The target is an anti-sigma factor antagonist from Planctomycetales, or possibly one domain of it: MSQKNRDVLVVYVNEPKLLDERVIGETAEELLKLVERAEKRMLLVNFQHVRFMSSAMLGKLVSLYKNCQKQKVNLKFSNVQKEIAEIFKITGMDKIFKIYGDENQALLAFEKDGWGI

The starting binder is an antibody Fv with a heavy and a light chain: VH: EVQLQESGPSLVKPSQTLSLTCSVTGDSVTRFASSWIRKFPGNKLEYMGYISFSGRTYYHPSLKSRISITRDTSKNQYYLQLNSVTTEDTATYYCARGSQMYWGQGTSVTVSS VL: DIVLTQSPATLSVTPGDSVSLSCRASQSIDDQLHWYQQKSHESPRLLIKYANTLMSGIPSRFSGSGSGTDFTLSINSVETEDFGMYFCQQTYTRIDTFGGGTKLEIK

Predicted starting complex, target first:
């Protein structure tokens, strides 16, 4: 994973295939550590490089969201490819997470924070 | 429970500066963007601008030369200044936080000689 | 500037009727369209966020649909408390814009 440090902690998931249990576990663990490093309590996870994601990874994202709620960190997702976005819709995850079409839309939402905190 | 309350004059003379205060309770003024919205006679709404959580300001292009939005974090308040008002600035002014979540009750301002 | 065009300007109905209010954006705004109700002498009340998400405490007879440029607020079986003004708002751009409103009035 790579990240950009400013008002919003932006994290890029660089694993194209979040399918293997070890990769999923390592990715989820890294994301959980970054919740504590979000000094301004704003965390954006950008999925532009992710092409495949299993249901096990979706479960980890729900756990991440709940951890962010507990720590009062505003979590947003962006750049989810169409196939993955459809999975979010079918499973109802789009009602748990607000997912933005691109990074700039998510960053604008953080500035104004229309909901989710 | 987050609450917002506008305060300020109800009558301002043309060419003067309109100054309004939004008092925020139930949350910190620095957690979300703090915005001003006005409703003209005839029910037209205009988003005037906001001050972001980090203190950056963004204004409607038509107001950019005469608007200022500031905040005082110690008082948990934020402010609108609108310079050089005309009768066209007669409106109900609302403070609002977040894009859609919380609105004050509104304060009616008339600009008249 | 993104222009939001609401239609009709006025909608006269009898309680019990079902109605649809239209909001059209001058360019795609994805799902970043929100619906408000405003009754006389009150602040706007958020009904629907992000095109179709009903706010807590809003009656289930309200629903929203659409994406891109064409959005609809639907009210099944209008009640007397529903009469008033309805506005759409977009948050796709840094400075929001509002539609001109639809007045829902008793026939």

Residues are numbered sequentially along each chain, not by an antibody convention. Every structure here, and every gain, loss or tie in binding, is computed rather than measured.

The site lies mainly near the target's C terminus. It includes a helix bearing Gln105, Leu108, Glu111, Lys112 and Asp113, the loop that follows, and a strand bearing Lys98 and Tyr100. The heavy chain lies against the end of the helix and target Met42, while the light chain spans helix and strand. Each variant is compared with the parent sequence, the best design up to that point.

The first variant is light D31N + T53Q. Asp31, in CDR-L1, forms a salt bridge with target Lys98, while Thr53, in CDR-L2, has no steady contact. If these mutations are made, the binder is predicted to bind the target better. Asn31 gives up the salt bridge and only grazes target Ile99, but Gln53 hydrogen-bonds to the backbone of target Asp94 and Phe97 and packs against Lys95. The longer amide probably reaches groups that threonine cannot, although neither mutation is tested alone. Both enter the parent sequence.

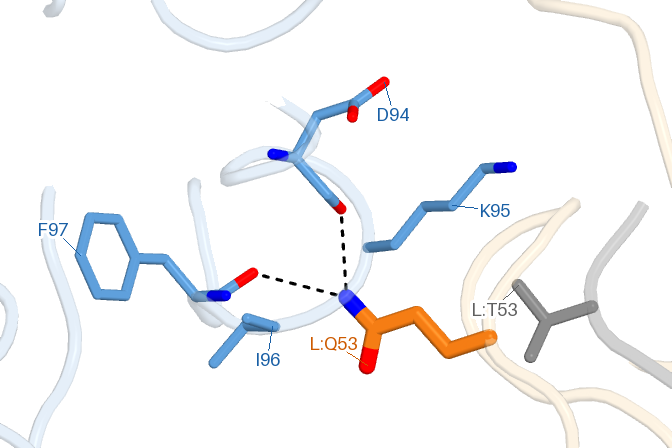
Light T53Q near target Asp94, Lys95, Ile96 and Phe97, with the old side chain in gray, the new one in orange and target residues in blue. In every panel, a dashed line is a polar contact in that particular model; a bond that most other predictions lack is treated as absent in the text.

Heavy F53Y alters a CDR-H2 ring that rests on target Met42, Glu111 and Gly114. Its predicted effect on binding, judged against the parent sequence, is an improvement. Tyr53 still packs on Met42 and Glu111, now also meets target Asp7 and Trp115, and hydrogen-bonds to Asp7. Tyrosine appears to suit this mixed surface because it keeps the ring while offering a hydroxyl to a carboxylate. The mutation is carried forward.

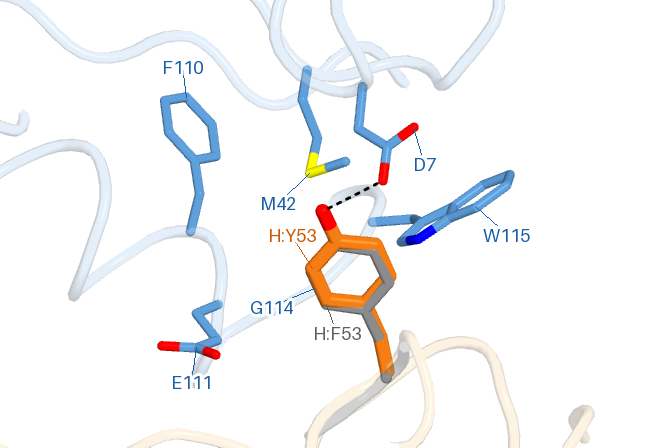
Heavy F53Y among target Asp7, Met42, Glu111, Gly114 and Trp115.

Heavy S99G removes a CDR-H3 side chain from a residue that hydrogen-bonds to target Asp113. With this mutation, predicted binding holds steady. Gly99 makes only slight contact with target Lys112 and Asp113. Elsewhere, light Thr91 gains a backbone hydrogen bond with Lys112, and heavy Tyr58 leaves target Glu111. The serine's bond seems dispensable or compensated, and the parent sequence is unchanged.

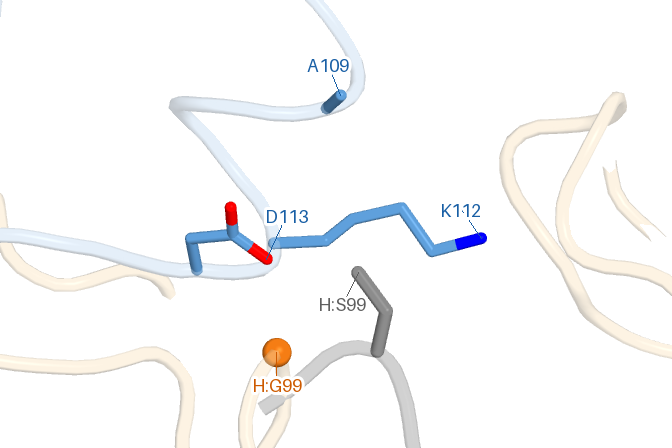
Heavy S99G beside target Ala109, Lys112 and Asp113.

Heavy A33Q enlarges a CDR-H1 residue that packs against target Lys112 and shares a backbone-to-backbone hydrogen bond with it. The mutation is computed to be unfavorable. Gln33 still touches Lys112, but the hydrogen bond disappears, as does the packing of heavy Tyr50 on Lys112 and heavy Tyr58 on target Glu111. Glutamine may be too bulky for so close an approach, and Ala33 stays.

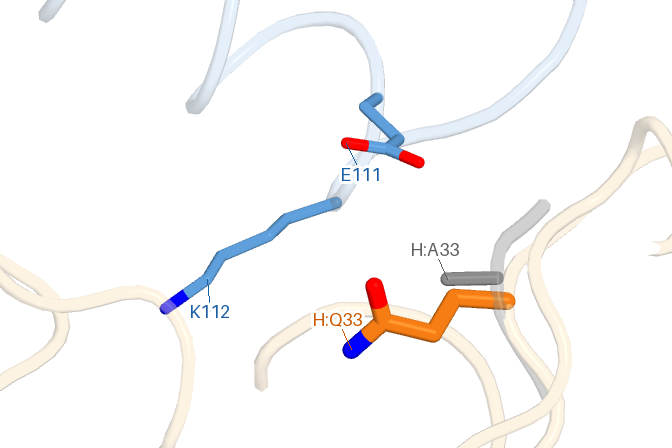
Heavy A33Q next to target Glu111 and Lys112.

The next variant is heavy S52Y + light R94H. Ser52 packs against target Glu111. Arg94, in CDR-L3, forms a salt bridge with that glutamate, lies on target Leu108 and makes a backbone hydrogen bond with Lys112. With both mutations, the binder is expected to bind far worse. His94, shorter and mostly uncharged, keeps the latter two contacts but loses the salt bridge. Tyr52 touches Glu111, while neighboring heavy Tyr53 loses its packing on Glu111 and Met42. Lost charge pairing, crowding or both could be responsible, and the pair is discarded.

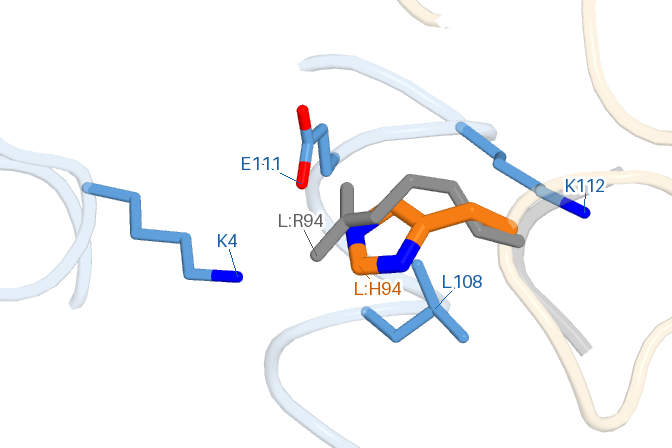
Light R94H with target Leu108, Glu111 and Lys112.

Heavy S99K + light Q53D replaces the serine bonded to target Asp113 and the glutamine bonded to the backbone of target Asp94 and Phe97. The modelled effect is a reduction in binding. Both new residues make only marginal contact, and light Asn52 loses a hydrogen bond to Asp94. A new salt bridge from heavy Arg56 to target Glu111 does not make up the difference. Aspartate is shorter than glutamine and cannot donate hydrogen bonds to backbone carbonyls, which may explain the loss, though the lysine could also contribute. Neither is kept.

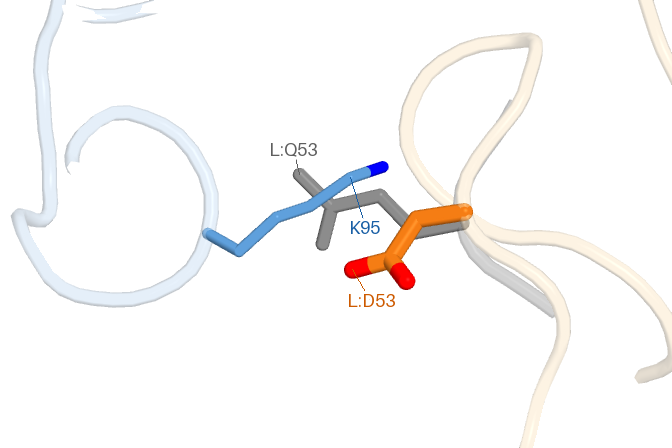
Light Q53D near target Lys95, with the old binder laid onto the new pose.

Heavy S34W changes a CDR-H1 residue with no steady target contact. With the tryptophan, computed binding stays about the same. Trp34 does not engage the target either, so its added surface presumably goes unused, although the bond between light Thr91 and target Lys112 appears again. The parent sequence keeps serine.

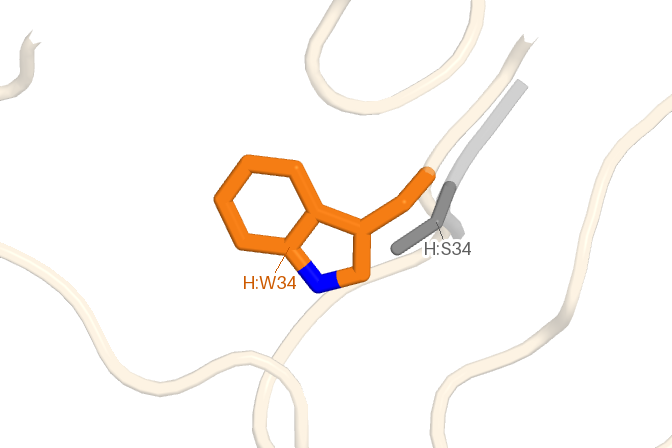
Heavy S34W, with no target residue close enough to be drawn.

Heavy S99Q + light D96Y alters the partners of two adjacent target residues: Ser99 hydrogen-bonds to Asp113, and Asp96, in CDR-L3, forms a salt bridge with Lys112. The combination is predicted to be strongly unfavorable. The variant cannot be placed reliably on the target, so its contacts are unknown. Exchanging the lysine's counter-charge for a bulky ring is a plausible cause, but the glutamine's share cannot be separated. Both are dropped.

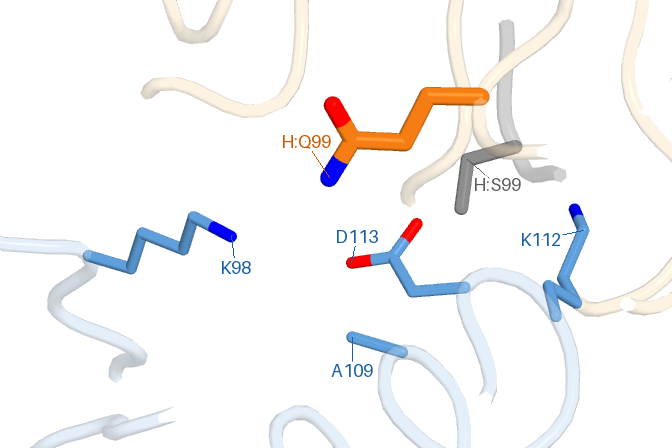
Heavy S99Q near target Lys112 and Asp113, with the variant laid onto the earlier design's pose.

In light K49S + T93S, framework Lys49 sits close to the like charge of target Lys98, and Thr93, in CDR-L3, makes a backbone hydrogen bond with target Lys112. If both become serine, the binder is expected to bind better. Ser49 scarcely meets Lys98, and Ser93 preserves the backbone bond. Light Gln53 also gains packing on target Ile96, and light Thr91 bonds to Lys112. Relief of charge repulsion is a likely reason, though a contribution from Ser93 cannot be excluded. Both join the parent sequence.

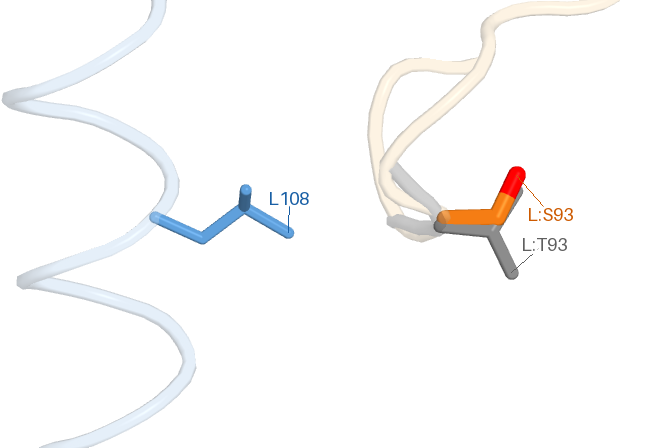
Light T93S near target Leu108.

Heavy T30Y + A33G changes two CDR-H1 residues: Thr30 brushes target Trp115, and Ala33 packs against target Lys112. The computed effect is a reduction in binding. Tyr30 gains no firmer contact, and Gly33 gives up the packing. Heavy Ser52 and Ser54 acquire hydrogen bonds to target Glu111, but heavy Tyr58 loses its hold on that residue, and heavy Arg31 loses a bond to the Trp115 backbone. Taken with A33Q, this suggests that alanine is a good fit, although Tyr30 may share the blame. The pair is set aside.

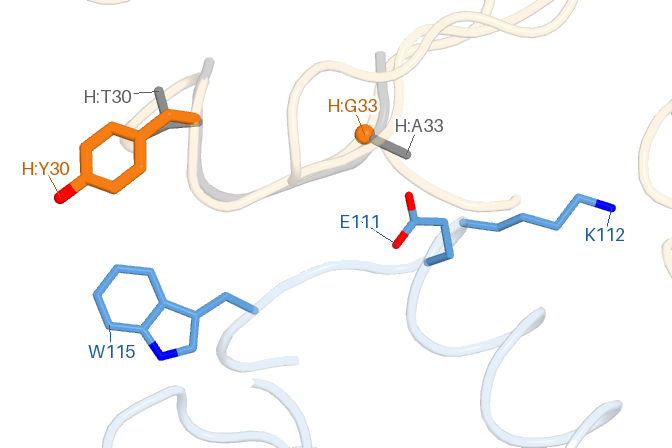
Heavy A33G and T30Y with target Glu111, Lys112 and Trp115.

Light T91S trims a CDR-L3 residue that makes a backbone hydrogen bond with target Lys112. With this mutation, modelled binding is essentially unchanged. Ser91 makes the same bond, which apparently does not need the threonine's methyl group, while light Gln53 loses its packing on target Ile96. Thr91 remains.

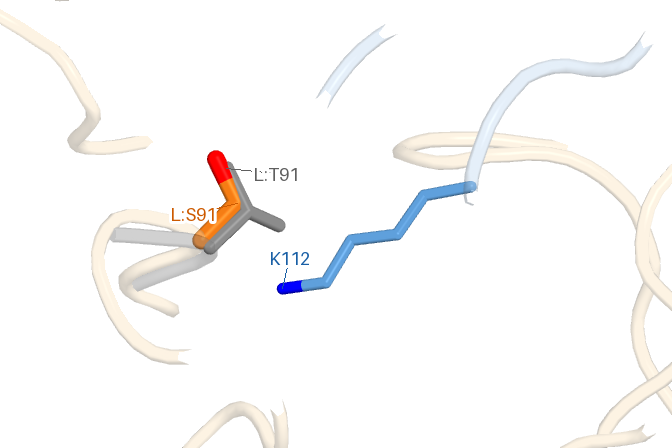
Light T91S beside target Lys112.

Light Y92L + D96S replaces a tyrosine that packs on target Gln105 and makes a backbone hydrogen bond with it, together with the aspartate paired with target Lys112. The prediction is strongly unfavorable. Leu92 and Ser96 hardly reach their former partners, light Thr91 loses its bond to Lys112, and heavy Tyr53 parts from target Trp115. Even a small residue at position 96 accompanies a large loss, which points to the missing charge, though the missing ring may matter too. Neither mutation is retained.

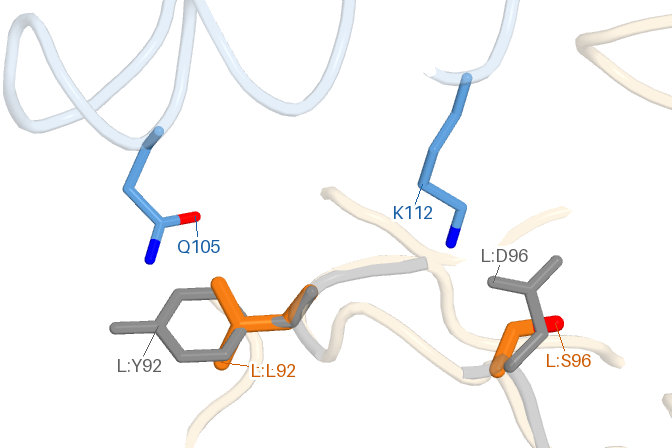
Light Y92L and D96S with target Gln105 and Lys112.

Heavy R56Q removes a charge from CDR-H2, where Arg56 has no steady contact in the parent sequence. If it is made, the binder is predicted to bind about equally well. Gln56 likewise finds no partner, suggesting that this charge contributes little. The parent sequence stands.

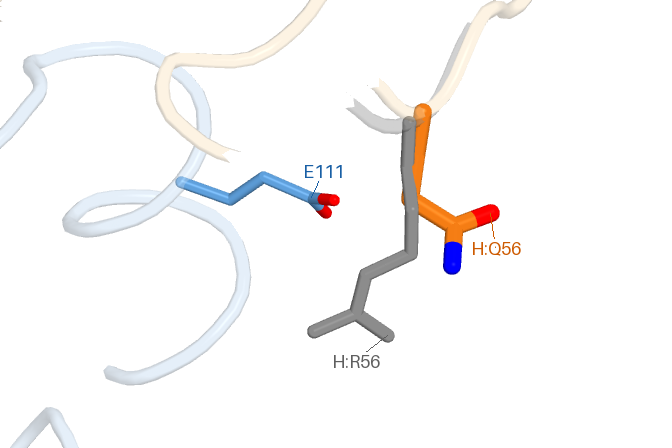
Heavy R56Q near target Glu111.

In heavy G98V + light D96L, the CDR-H3 glycine lightly touches target Lys112 and Asp113, and the aspartate supplies the salt bridge to Lys112. The predicted effect is a large reduction in binding, and no dependable model of the complex emerges. Leucine cannot balance the lysine's charge, and valine may crowd the loop. Every variant lacking Asp96 fares much worse, which implicates the salt bridge, although each carries a second mutation. This pair is not adopted.

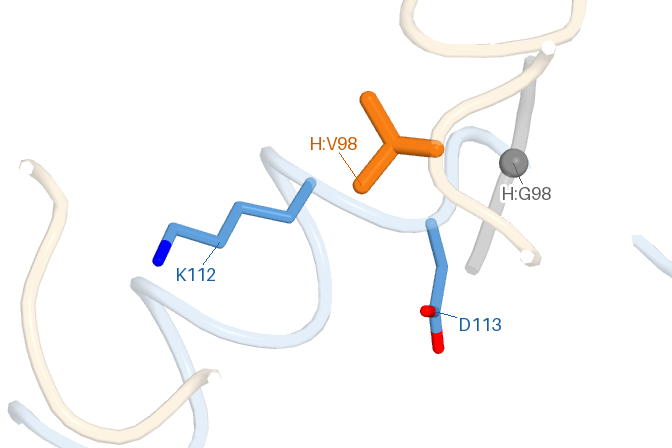
Heavy G98V near target Lys112 and Asp113, with the variant laid onto the earlier design's pose.

Light Q32E charges a CDR-L1 residue that packs on target Tyr100 and hydrogen-bonds to target Gln105. With glutamate, predicted binding holds steady. Glu32 keeps both contacts, probably because it has nearly the same shape and can still accept a hydrogen bond. Gln32 stays in the parent sequence.

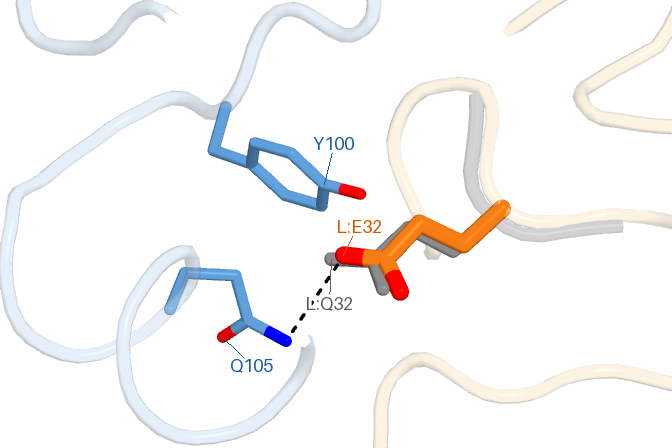
Light Q32E with target Tyr100 and Gln105.

The best design therefore carries heavy F53Y and light D31N + K49S + T53Q + T93S. It is predicted to bind far better than the starting Fv, with a confidently modelled interface.

Its sequence is: VH: EVQLQESGPSLVKPSQTLSLTCSVTGDSVTRFASSWIRKFPGNKLEYMGYISYSGRTYYHPSLKSRISITRDTSKNQYYLQLNSVTTEDTATYYCARGSQMYWGQGTSVTVSS VL: DIVLTQSPATLSVTPGDSVSLSCRASQSIDNQLHWYQQKSHESPRLLISYANQLMSGIPSRFSGSGSGTDFTLSINSVETEDFGMYFCQQTYSRIDTFGGGTKLEIK

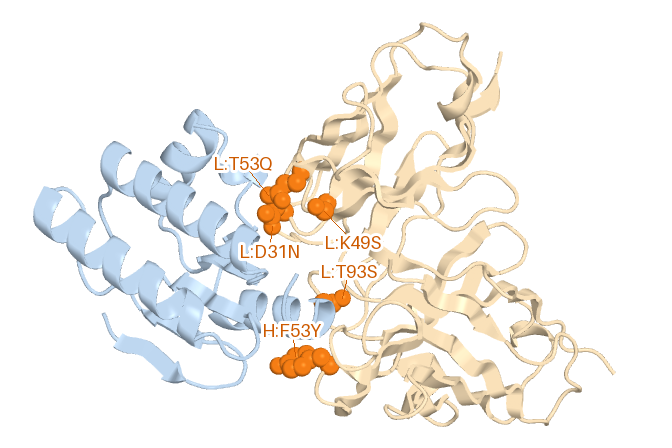
The final complex, with the target in pale blue, the binder in pale orange and side chains that differ from the start as orange spheres.

The predictions favor a binder that answers both charges at the end of the target helix, with light Asp96 for Lys112 and light Arg94 for Glu111. Around these, they favor a small alanine at heavy 33 and preserved aromatic packing: heavy Tyr50 on Lys112, heavy Tyr58 on Glu111, light Tyr92 on Gln105 and light Tyr50 on Lys98 and Tyr100. At the edges, they favor hydrogen bonding, through a tyrosine at heavy 53 that reaches target Asp7 and a glutamine at light 53 that reaches the backbone of target Asp94 and Phe97.

The changes to avoid, on these predictions, are loss of either helix salt bridge, added bulk at heavy 33 and possibly at heavy 52, 98 and 99, and probably a positive charge at light 49 beside target Lys98. Much of this rests on paired mutations, so the individual assignments remain inferences. Conservative changes at light 32 and 91, and the changes tried at the noncontacting heavy 34 and 56, make little computed difference.